# Mutations in a minibinder for a bacterial DDE-type integrase

The target is a bacterial DDE-type integrase/transposase/recombinase, possibly a single domain of it.

Target sequence: MNDNLLHQQFDAEEPFTVLHTDITQVRLLDHSWGYISAIIDEASREVITVIVRNSANKEQLHLTLDDLAKKLPTGVTPIVHSDQGWQYQTREYQSRVHAMGIIPSMSRKGNCHDNAPMESFF

Starting binder sequence: MEELVREVHEIIDEIPDDGDEQMKRDKRRLKKIVLRVAKMPRARTRLRIIKMALQLDGKLAVEALVQLYTQ

Computed backbone of the complex, before any changes:
């Protein structure tokens, strides 16, 4: 029952209606961290952007959203769904997505089912 | 699928590696990883992520993706 409950809540039939975003980290050979930030369109399954940086900081966040902004059609107000990552809880993220006409949505704490499509792509 | 794999392999080949033996090794590893990813669930989405990361971030994407899929 629980596995597909949120998929019923994401009734996106058109591109740029629901987008999924996540950041994953990986340890590099020089012992630094690499961070891969991605946005995927639920309806079309298209990868909208992927930004790789050594830091999951405000710069990576802005680069990811800048690339999204270039690709958004005029007049759309997509929902962007993320997990509870600290990056998505910042005032900078929240302010930026609202200024872009985006509706932020987050998974409940500890609920991997809310962001399942995104997690399976890493 | 064979076409997407070929596209990603070509992009990897175009990433500069002159004088960088580690990058040459990482590019060879990534090409093998791409073949393995082509057999995974959601292969097209995974390969599109790899493709876009490589196109936008070049050498750093190679390094990060190799480690991501090597564990």
């Amino acid at each position: 029952m629980n596995d597909n409950l949120l998929h019923q809540q994401f009734d996106a039939e058109e591109p740029f209606t629901v987008l999924h975003t996540d950041i994953t980290q990986v340890r590099l050979l020089d012992h630094s961290w690499g961070y891969i930030s991605a946005i995927i369109d639920e309806a079309s399954r298209e990868v909208i952007t992927v930004i790789v940086r050594n830091s999951a900081n405000k710069e990576q966040l802005h680069l990811t959203l800048d690339d999204l902004a270039k690709k958004l059609p005029t007049g759309v107000t997509p929902i962007v769904h993320s997990d509870q990552g600290w990056q998505y809880q910042t005032r900078e993220y929240q302010s930026r997505v609202h200024a872009m006409g985006i509706i932020p949505s987050m998974s409940r704490k500890g609920n991997c089912h809310d962001n399942a499509p995104m997690e399976s792509f890493f | 699928m064979e076409e997407l794999v070929r596209e990603v392999h070509e992009i990897i080949d175009e990433i500069p590696d002159d004088g960088d033996e580690q990058m040459k090794r990482d590019k060879r590893r990534l090409k093998k990883i791409v073949l393995r990813v082509a057999k995974m669930p959601r292969a097209r989405t995974r390969l599109r992520i790899i493709k876009m990361a490589l196109q936008l971030d070049g050498k750093l994407a190679v390094e990060a993706l190799v480690q991501l899929y090597t564990q």

All structures and outcomes here are computed predictions, not measurements.

1. Q: Do the binder mutations Asp26 to Leu and Thr45 to Ile favour or disfavour binding?

A: They are predicted to favour it. Position 26, in helix 2, had no steady contact, and the leucine now rests against target Leu29. In helix 3, Thr45 touched target Phe121, whereas Ile45 meets target Ile40 and Val47. Both mutations bring nonpolar side chains to nonpolar surface, which probably explains their joint benefit. This mutant becomes the working design.

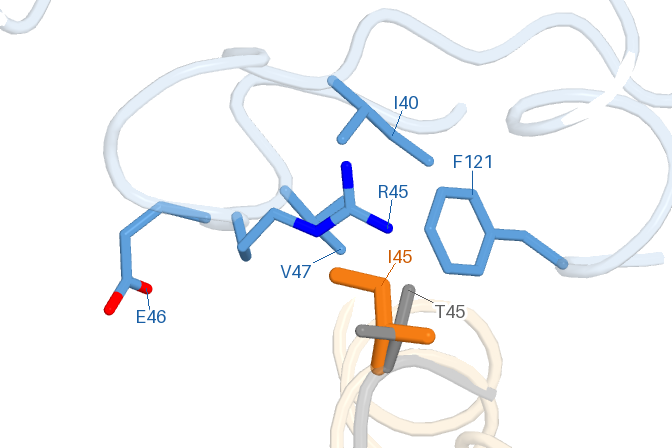
Thr45 to Ile near target Ile40, Val47 and Phe121, with the old side chain gray, the new one orange and target residues blue. Throughout, dashed lines are the polar contacts of just the one model drawn; only those that persist from model to model count as bonds in the text.

2. Q: Is the binder worse after Arg42 to Glu and Leu60 to Asp?

A: Yes, it is predicted to bind far worse. Loop residue Arg42 hydrogen-bonded to target Ser120 but lay near the like charge of target Arg45, with which Glu42 forms a salt bridge. In helix 4, Leu60 covered target Val52, Arg53 and Asn54, while the short, charged Asp60 only grazes Val52. The new charge pair apparently cannot make up for the lost packing. The working design stays.

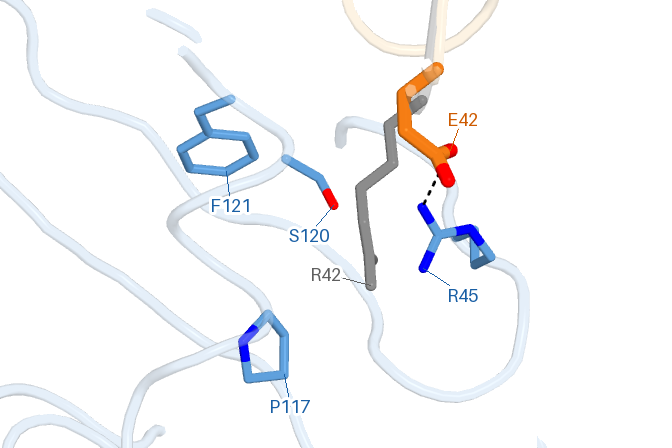
Arg42 to Glu beside target Arg45, Ser120 and Phe121.

3. Q: How do Arg42 to Lys, Leu60 to Ala and Ala64 to Arg affect recognition of the target?

A: Predicted recognition suffers badly, and no reliable bound arrangement emerges. Ala60 would cover less of target Val52 than leucine does, and Arg64 would put a long, charged chain where a helix 4 alanine meets target Ile36. Either could outweigh the milder swap at 42. The mutant is dropped.

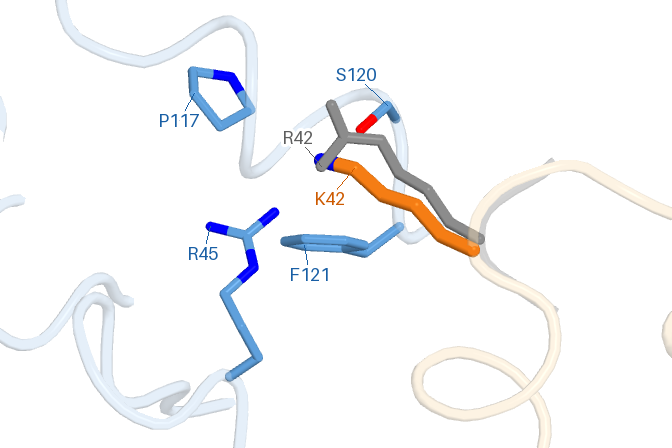
Arg42 to Lys, overlaid on the earlier design's pose, near target Arg45 and Ser120.

4. Q: With Arg44 to Glu and Asp57 to Leu, does the binder hold on as well as before?

A: No, it is expected to hold far less well, and its placement is uncertain. Arg44, in helix 3, had no steady contact. Loop residue Asp57 made a salt bridge to target Arg53 and a hydrogen bond to the backbone of target Val52. A leucine side chain can supply neither, which may be the cost. Neither mutation is kept.

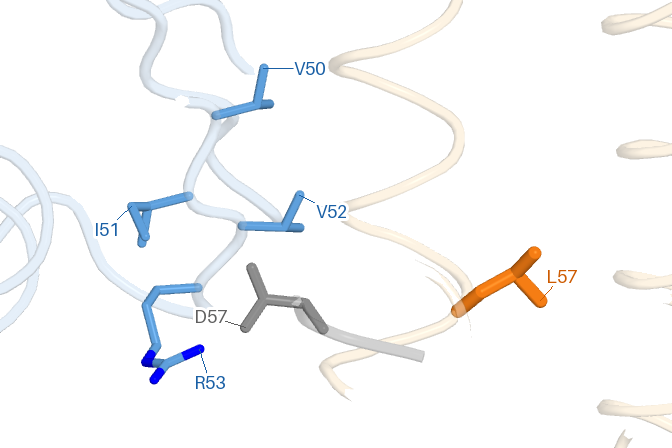
Asp57 to Leu, overlaid on the earlier design's pose, near target Val52 and Arg53.

5. Q: Do Ile49 to Val, Glu63 to Gln and Ala64 to Glu make a weaker binder?

A: Yes, much weaker in the prediction, with no trustworthy pose. Ile49, in helix 3, lay against target Val47, Val50 and Phe121, and Glu63, in helix 4, against target Leu28 and Leu29. Valine may underfill the first site, and Glu64 would bring a charge to nonpolar target Ile36. The working design is unchanged.

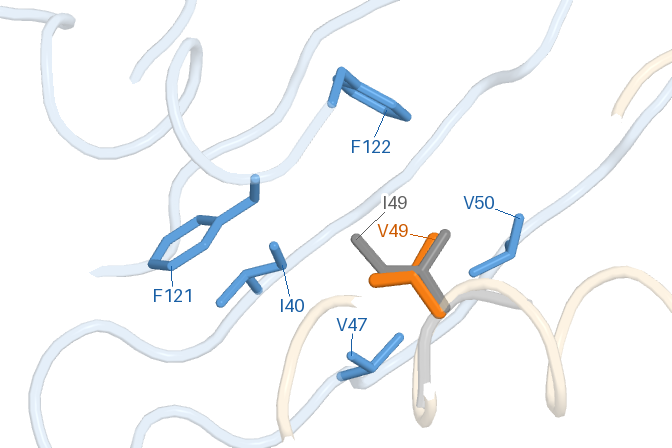
Ile49 to Val, overlaid on the earlier design's pose, among target Val47, Val50 and Phe121.

6. Q: What do Ile15 to Val and Leu56 to Glu do for binding?

A: The model says they favour it. Loop position 15 makes no steady contact either way. In helix 3, Leu56 only brushed the target, while Glu56 settles against target Ile51. Elsewhere, binder Asp57 loses its hydrogen bond and Met52 and Ala53 lose some packing, so the contacts do not fully explain the gain. Both mutations join the working design.

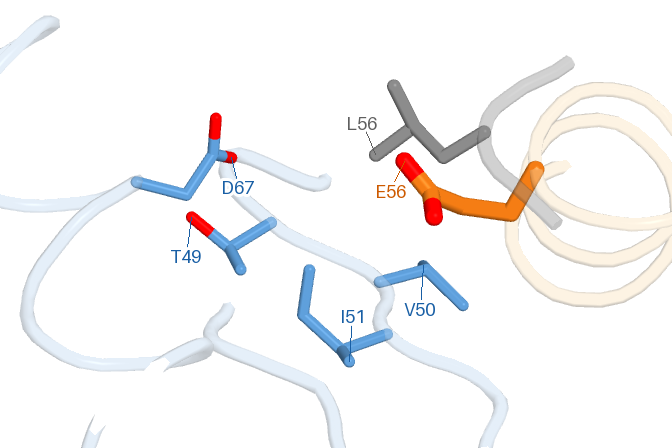
Leu56 to Glu beside target Thr49, Val50 and Ile51.

7. Q: Does the binder do worse with Ile45 to Val and Ile49 to Gln?

A: Yes, predicted binding is worse. The smaller Val45 touches target Phe121 instead of Ile40. Gln49 keeps target Val47 and Phe121 and adds Phe122, but gives up Ala38 and Val50. A polar amide probably suits this oily patch poorly. Both isoleucines stay.

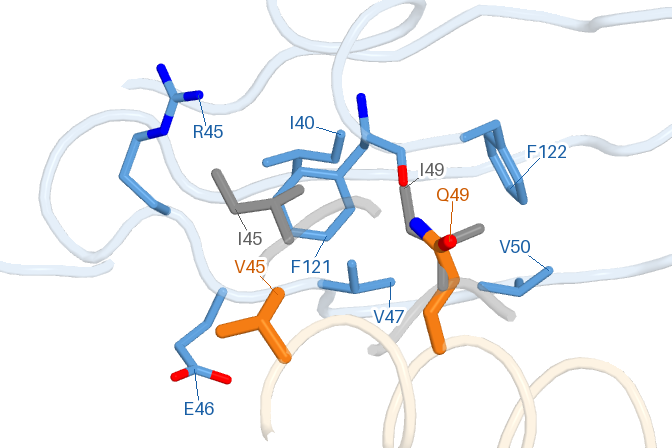
Ile49 to Gln and Ile45 to Val near target Ile40, Val47, Val50 and Phe121.

8. Q: What happens to recognition with Ile45 to Gly and Ala64 to Gln?

A: It suffers greatly in the model. Gly45 loses target Ile40, and glycine also tends to loosen a helix. Gln64 keeps target Ile36, reaches Gly34 and hydrogen-bonds to the target backbone at Tyr35 and Arg53. Those bonds may not repay the cost of burying a polar group or losing Ile45. The mutant is set aside.

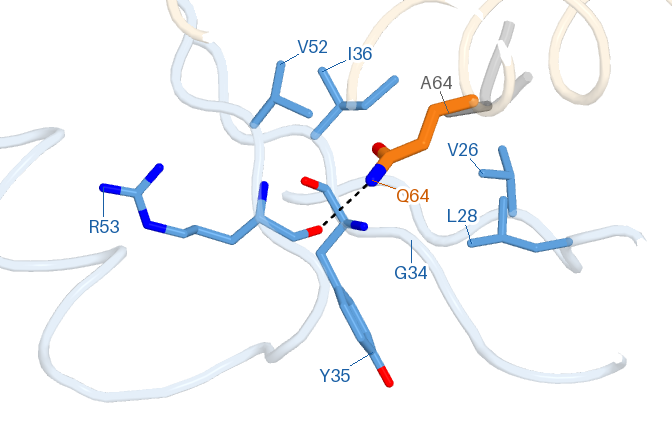
Ala64 to Gln near target Gly34, Tyr35, Ile36 and Arg53.

9. Q: Does a mutant with Ile49 to Leu, Ala64 to Leu and Leu68 to Val keep its hold?

A: No, its predicted hold is weaker. Leu49 trades target Ala38 and Val50 for Ile40 and Phe122. Leu64 spreads from target Ile36 to Val26, Leu28, Gly34 and Val52, and Val68, in helix 4, adds target Phe122 to Val26. The broader contact does not explain the decline, though shape may matter more here than nonpolar bulk. The working design stands.

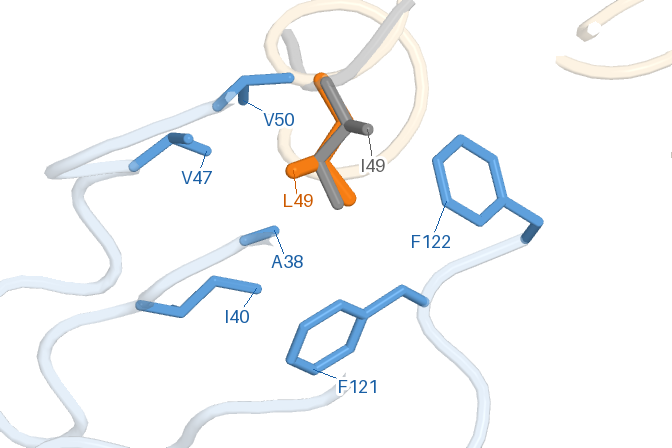
Ile49 to Leu among target Ala38, Ile40, Val50 and Phe122.

10. Q: Is the binder weakened by Ile45 to Tyr and Ala53 to Leu?

A: Yes, greatly, by prediction. Tyr45 leaves target Ile40 for Glu46 and Val47. In helix 3, Ala53 only skimmed target Val50 and Val52, whereas Leu53 presses on both and on Phe122. Binder residues 48, 49 and 64 each lose a contact, suggesting that the added bulk displaces neighbours. Neither mutation is retained.

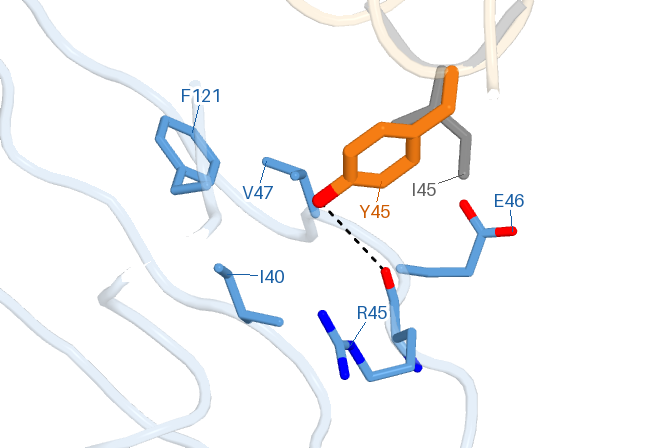
Ile45 to Tyr, with the old binder overlaid on the new pose, near target Ile40, Glu46 and Val47.

11. Q: Do Met52 to Tyr and Ala53 to Pro help or hinder binding?

A: They are predicted to hinder it severely, leaving no dependable pose. Flexible Met52 lay across target Val47, Thr49 and Val50, where a rigid ring may fit badly. Proline at 53 would probably disrupt helix 3. The working design is kept.

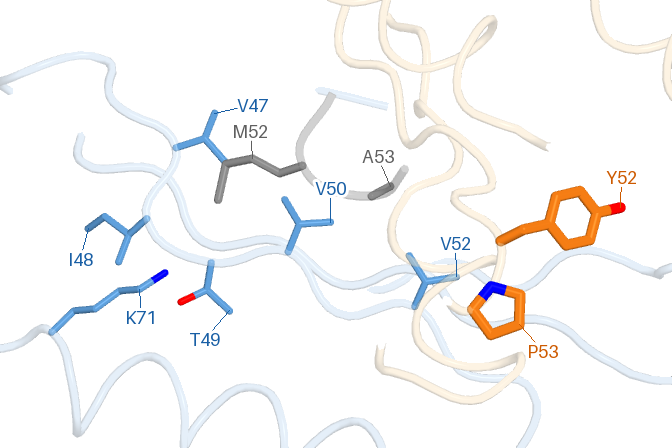
Met52 to Tyr and Ala53 to Pro, overlaid on the earlier design's pose, near target Val47, Thr49 and Val50.

12. Q: Is binding worse after Arg42 to Gln and Ala64 to Arg?

A: Yes, far worse in the model, which cannot place the binder with confidence. Gln42 would remove the like charge near target Arg45, but might lose arginine's contact with target Glu119. Arg64 again seems a poor match for target Ile36, although it is never tested alone. The mutant is discarded.

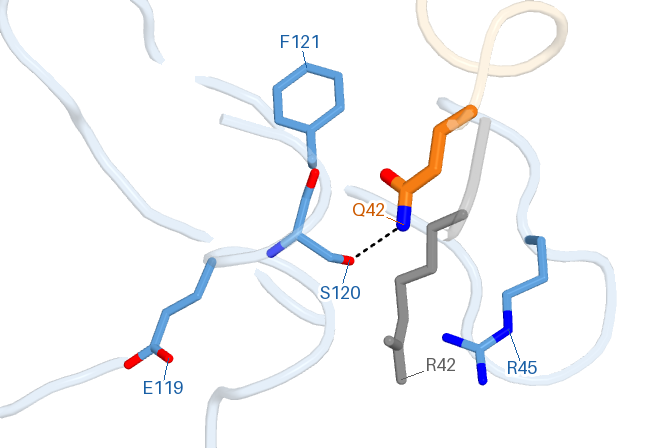
Arg42 to Gln near target Arg45 and Glu119.

13. Q: How well is the target recognised after Arg42 to Thr and Ile49 to Met?

A: Less well, according to the prediction. The short Thr42 loses target Glu119 and scarcely reaches Arg45. Met49 keeps target Phe121 but lets go of Ala38, Val47 and Val50, suggesting that isoleucine's branched shape fits this patch better. Nothing is carried forward.

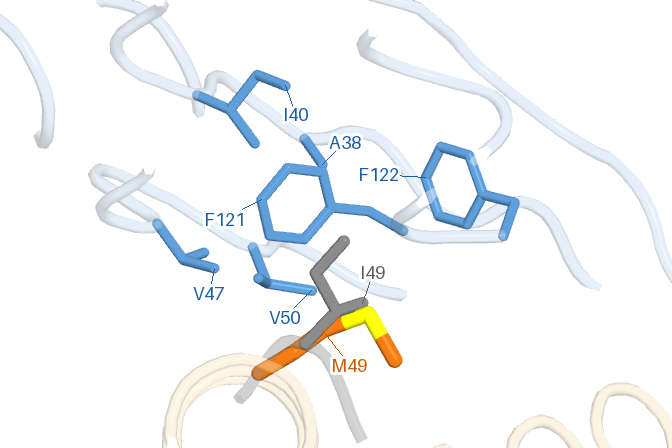
Ile49 to Met among target Ala38, Val47, Val50 and Phe121.

14. Q: Does the binder still hold on as well with Glu56 to Ser, Leu65 to Val and Leu68 to Met?

A: Yes, about as well, by prediction. Ser56 keeps target Ile51 and hydrogen-bonds to the target backbone at Val52. In helix 4, Val65 loses leucine's faint touch on target Ile36, while Met68 extends from target Val26 to Ile36 and Phe122. Binder Ala64 and Gln67 each lose a contact, so gains and losses may cancel. The working design stays.

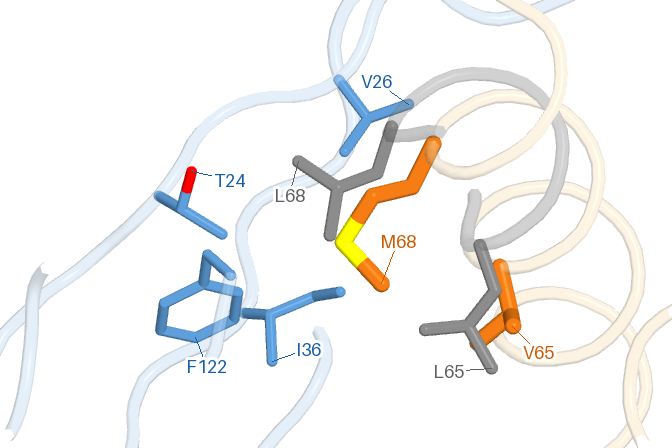
Leu68 to Met and Leu65 to Val near target Val26, Ile36 and Phe122.

15. Q: Do Gln22 to Val, Arg46 to Asp and Ala53 to Phe leave a weaker binder?

A: Yes, it is expected to be far weaker, with no convincing pose. Gln22, in helix 2, rested on target Leu29, and Arg46, in helix 3, lightly touched target Ser120 to Phe122. Shorter replacements may not reach, and Phe53 may be too large beside target Val50 and Val52. All three are dropped.

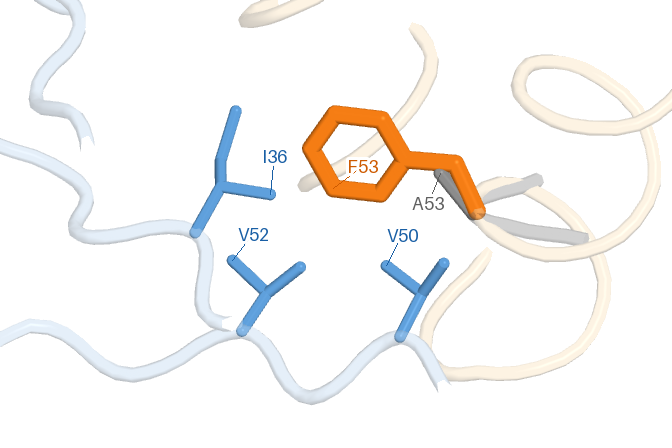
Ala53 to Phe near target Ile36, Val50 and Val52.

16. Q: Is binding favoured or disfavoured by Ala53 to Gln, Ala64 to Leu and Gln71 to Glu?

A: It is strongly disfavoured in the model, and the pose is unresolved. Two alanines facing nonpolar target surface grow at once, possibly holding helices 3 and 4 away from it. The terminal Gln71 hydrogen-bonded to the backbone of target Arg27, a bond glutamate may not preserve. The working design remains.

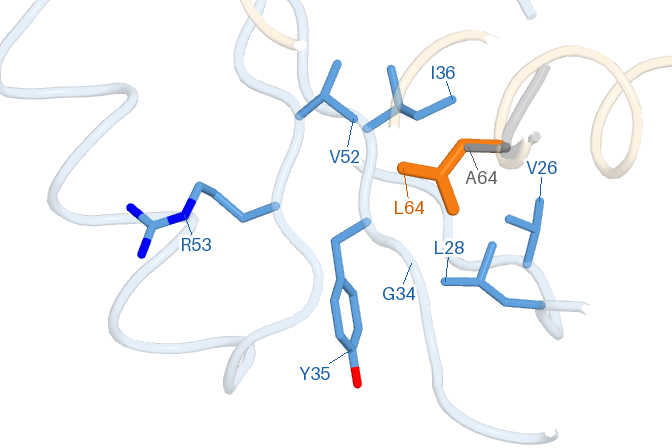
Ala64 to Leu, overlaid on the earlier design's pose, near target Val26, Leu28 and Ile36.

17. Q: Is this a worse binder with Glu21 to Asp, Arg42 to Lys and Ala53 to Val?

A: Yes, its predicted binding is far worse. Position 21, in helix 2, has no steady contact either way. Lys42 keeps the like charge near target Arg45 but loses Glu119. Val53 sits more firmly on target Val50 and Val52, yet binder residues 48, 49 and 64 lose the same contacts as with Leu53. Even modest bulk at 53 may unseat its neighbours. The mutant is not kept.

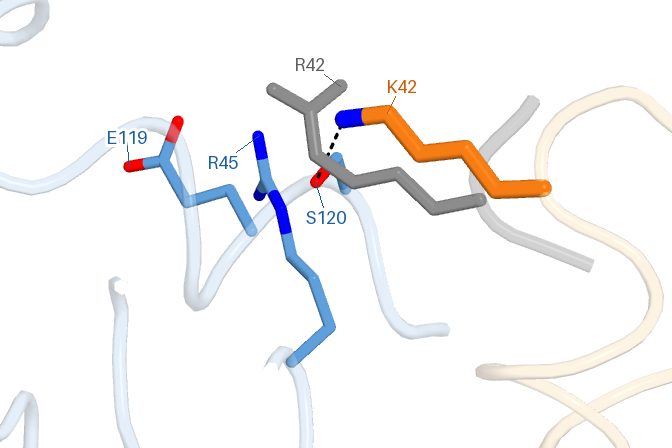
Arg42 to Lys near target Arg45, Glu119 and Ser120.

18. Q: What effect do Arg48 to Gln, Glu56 to Asp and Leu65 to Phe have on recognition?

A: Predicted recognition improves. In helix 3, Gln48 keeps arginine's contact with target Val47 and adds a hydrogen bond to target Glu46. Asp56 stays on target Ile51 while gaining a backbone hydrogen bond to target Val52 and a salt bridge to target Arg53. Phe65 rests on target Ile36, which Leu65 hardly reached and binder Ala64 now leaves. Any of these could contribute, and all three enter the working design.

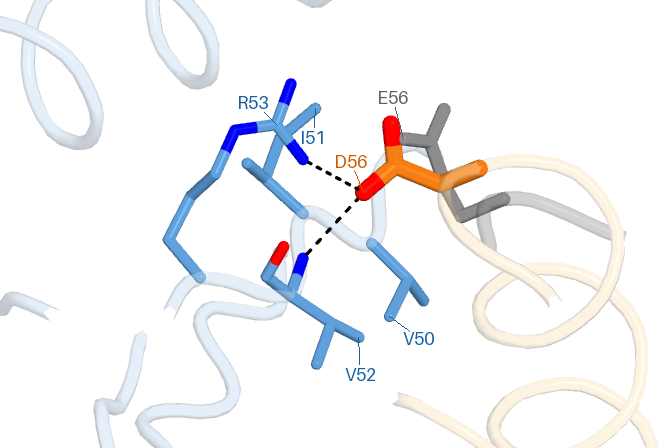
Glu56 to Asp beside target Ile51, Val52 and Arg53.

19. Q: With Arg42 to Leu and Asp56 to Phe, is the target held as well as before?

A: Yes, about equally well in the prediction. Arg42 touched target Phe121 and hydrogen-bonded to the backbone of target Pro117, whereas Leu42 leans on target Ser120. Phe56 gives up aspartate's polar bonds but lies across target Ile51, Val52 and Arg53, so packing may compensate. The working design is unchanged.

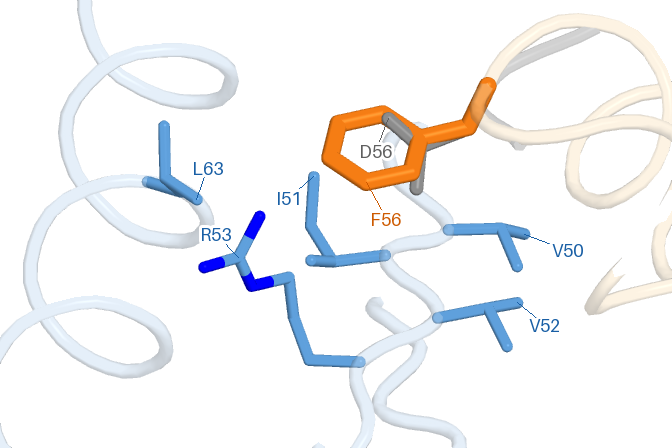
Asp56 to Phe beside target Ile51, Val52 and Arg53.

The best design is mutant 18, which is predicted to bind far better than the starting binder, with a confidently modelled interface. It carries Ile15 to Val, Asp26 to Leu, Thr45 to Ile, Arg48 to Gln, Leu56 to Asp and Leu65 to Phe.

Final binder sequence: MEELVREVHEIIDEVPDDGDEQMKRLKRRLKKIVLRVAKMPRARIRLQIIKMALQDDGKLAVEAFVQLYTQ

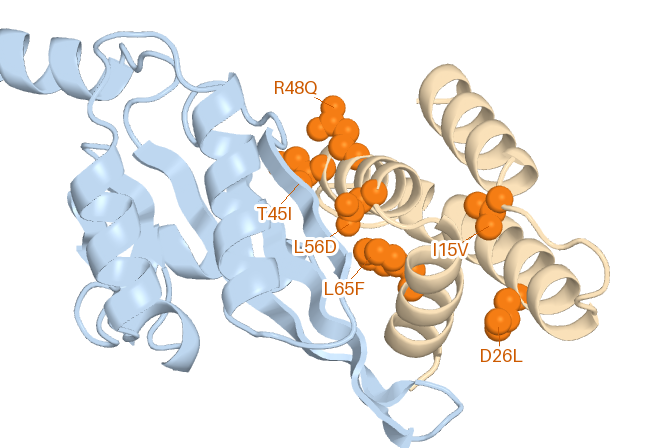
The final complex, with the target pale blue, the binder pale orange and side chains that differ from the start as orange spheres.

Q: What does this target want from a binder?

A: The predictions favour closely fitted nonpolar side chains on helices 3 and 4, though mutations always came in groups and individual roles are inferred. Binder Ile45, Ile49 and Met52 cover the patch around target Val47, Val50 and Phe121. Binder Leu60 meets target Val52, Phe65 meets target Ile36, and Leu68 meets target Val26 and Phe122. Binder Gln22, Leu26, Glu63 and Gln67 gather around target Leu29.

Around this core, the models favour polar groups with a partner in reach: binder Gln48 for target Glu46, Asp56 for target Arg53, and Arg42 and Arg46 for the target backbone at Pro117 and Ser120. Position 56 seems accommodating, since serine and phenylalanine both appear in mutants that hold level.

The predictions argue against enlarging binder Ala53 or Ala64, shortening Leu60, or replacing Ile45 or Ile49, as every mutant that does so fares worse. An added contact is expected to be worth little if it unseats the packing around it.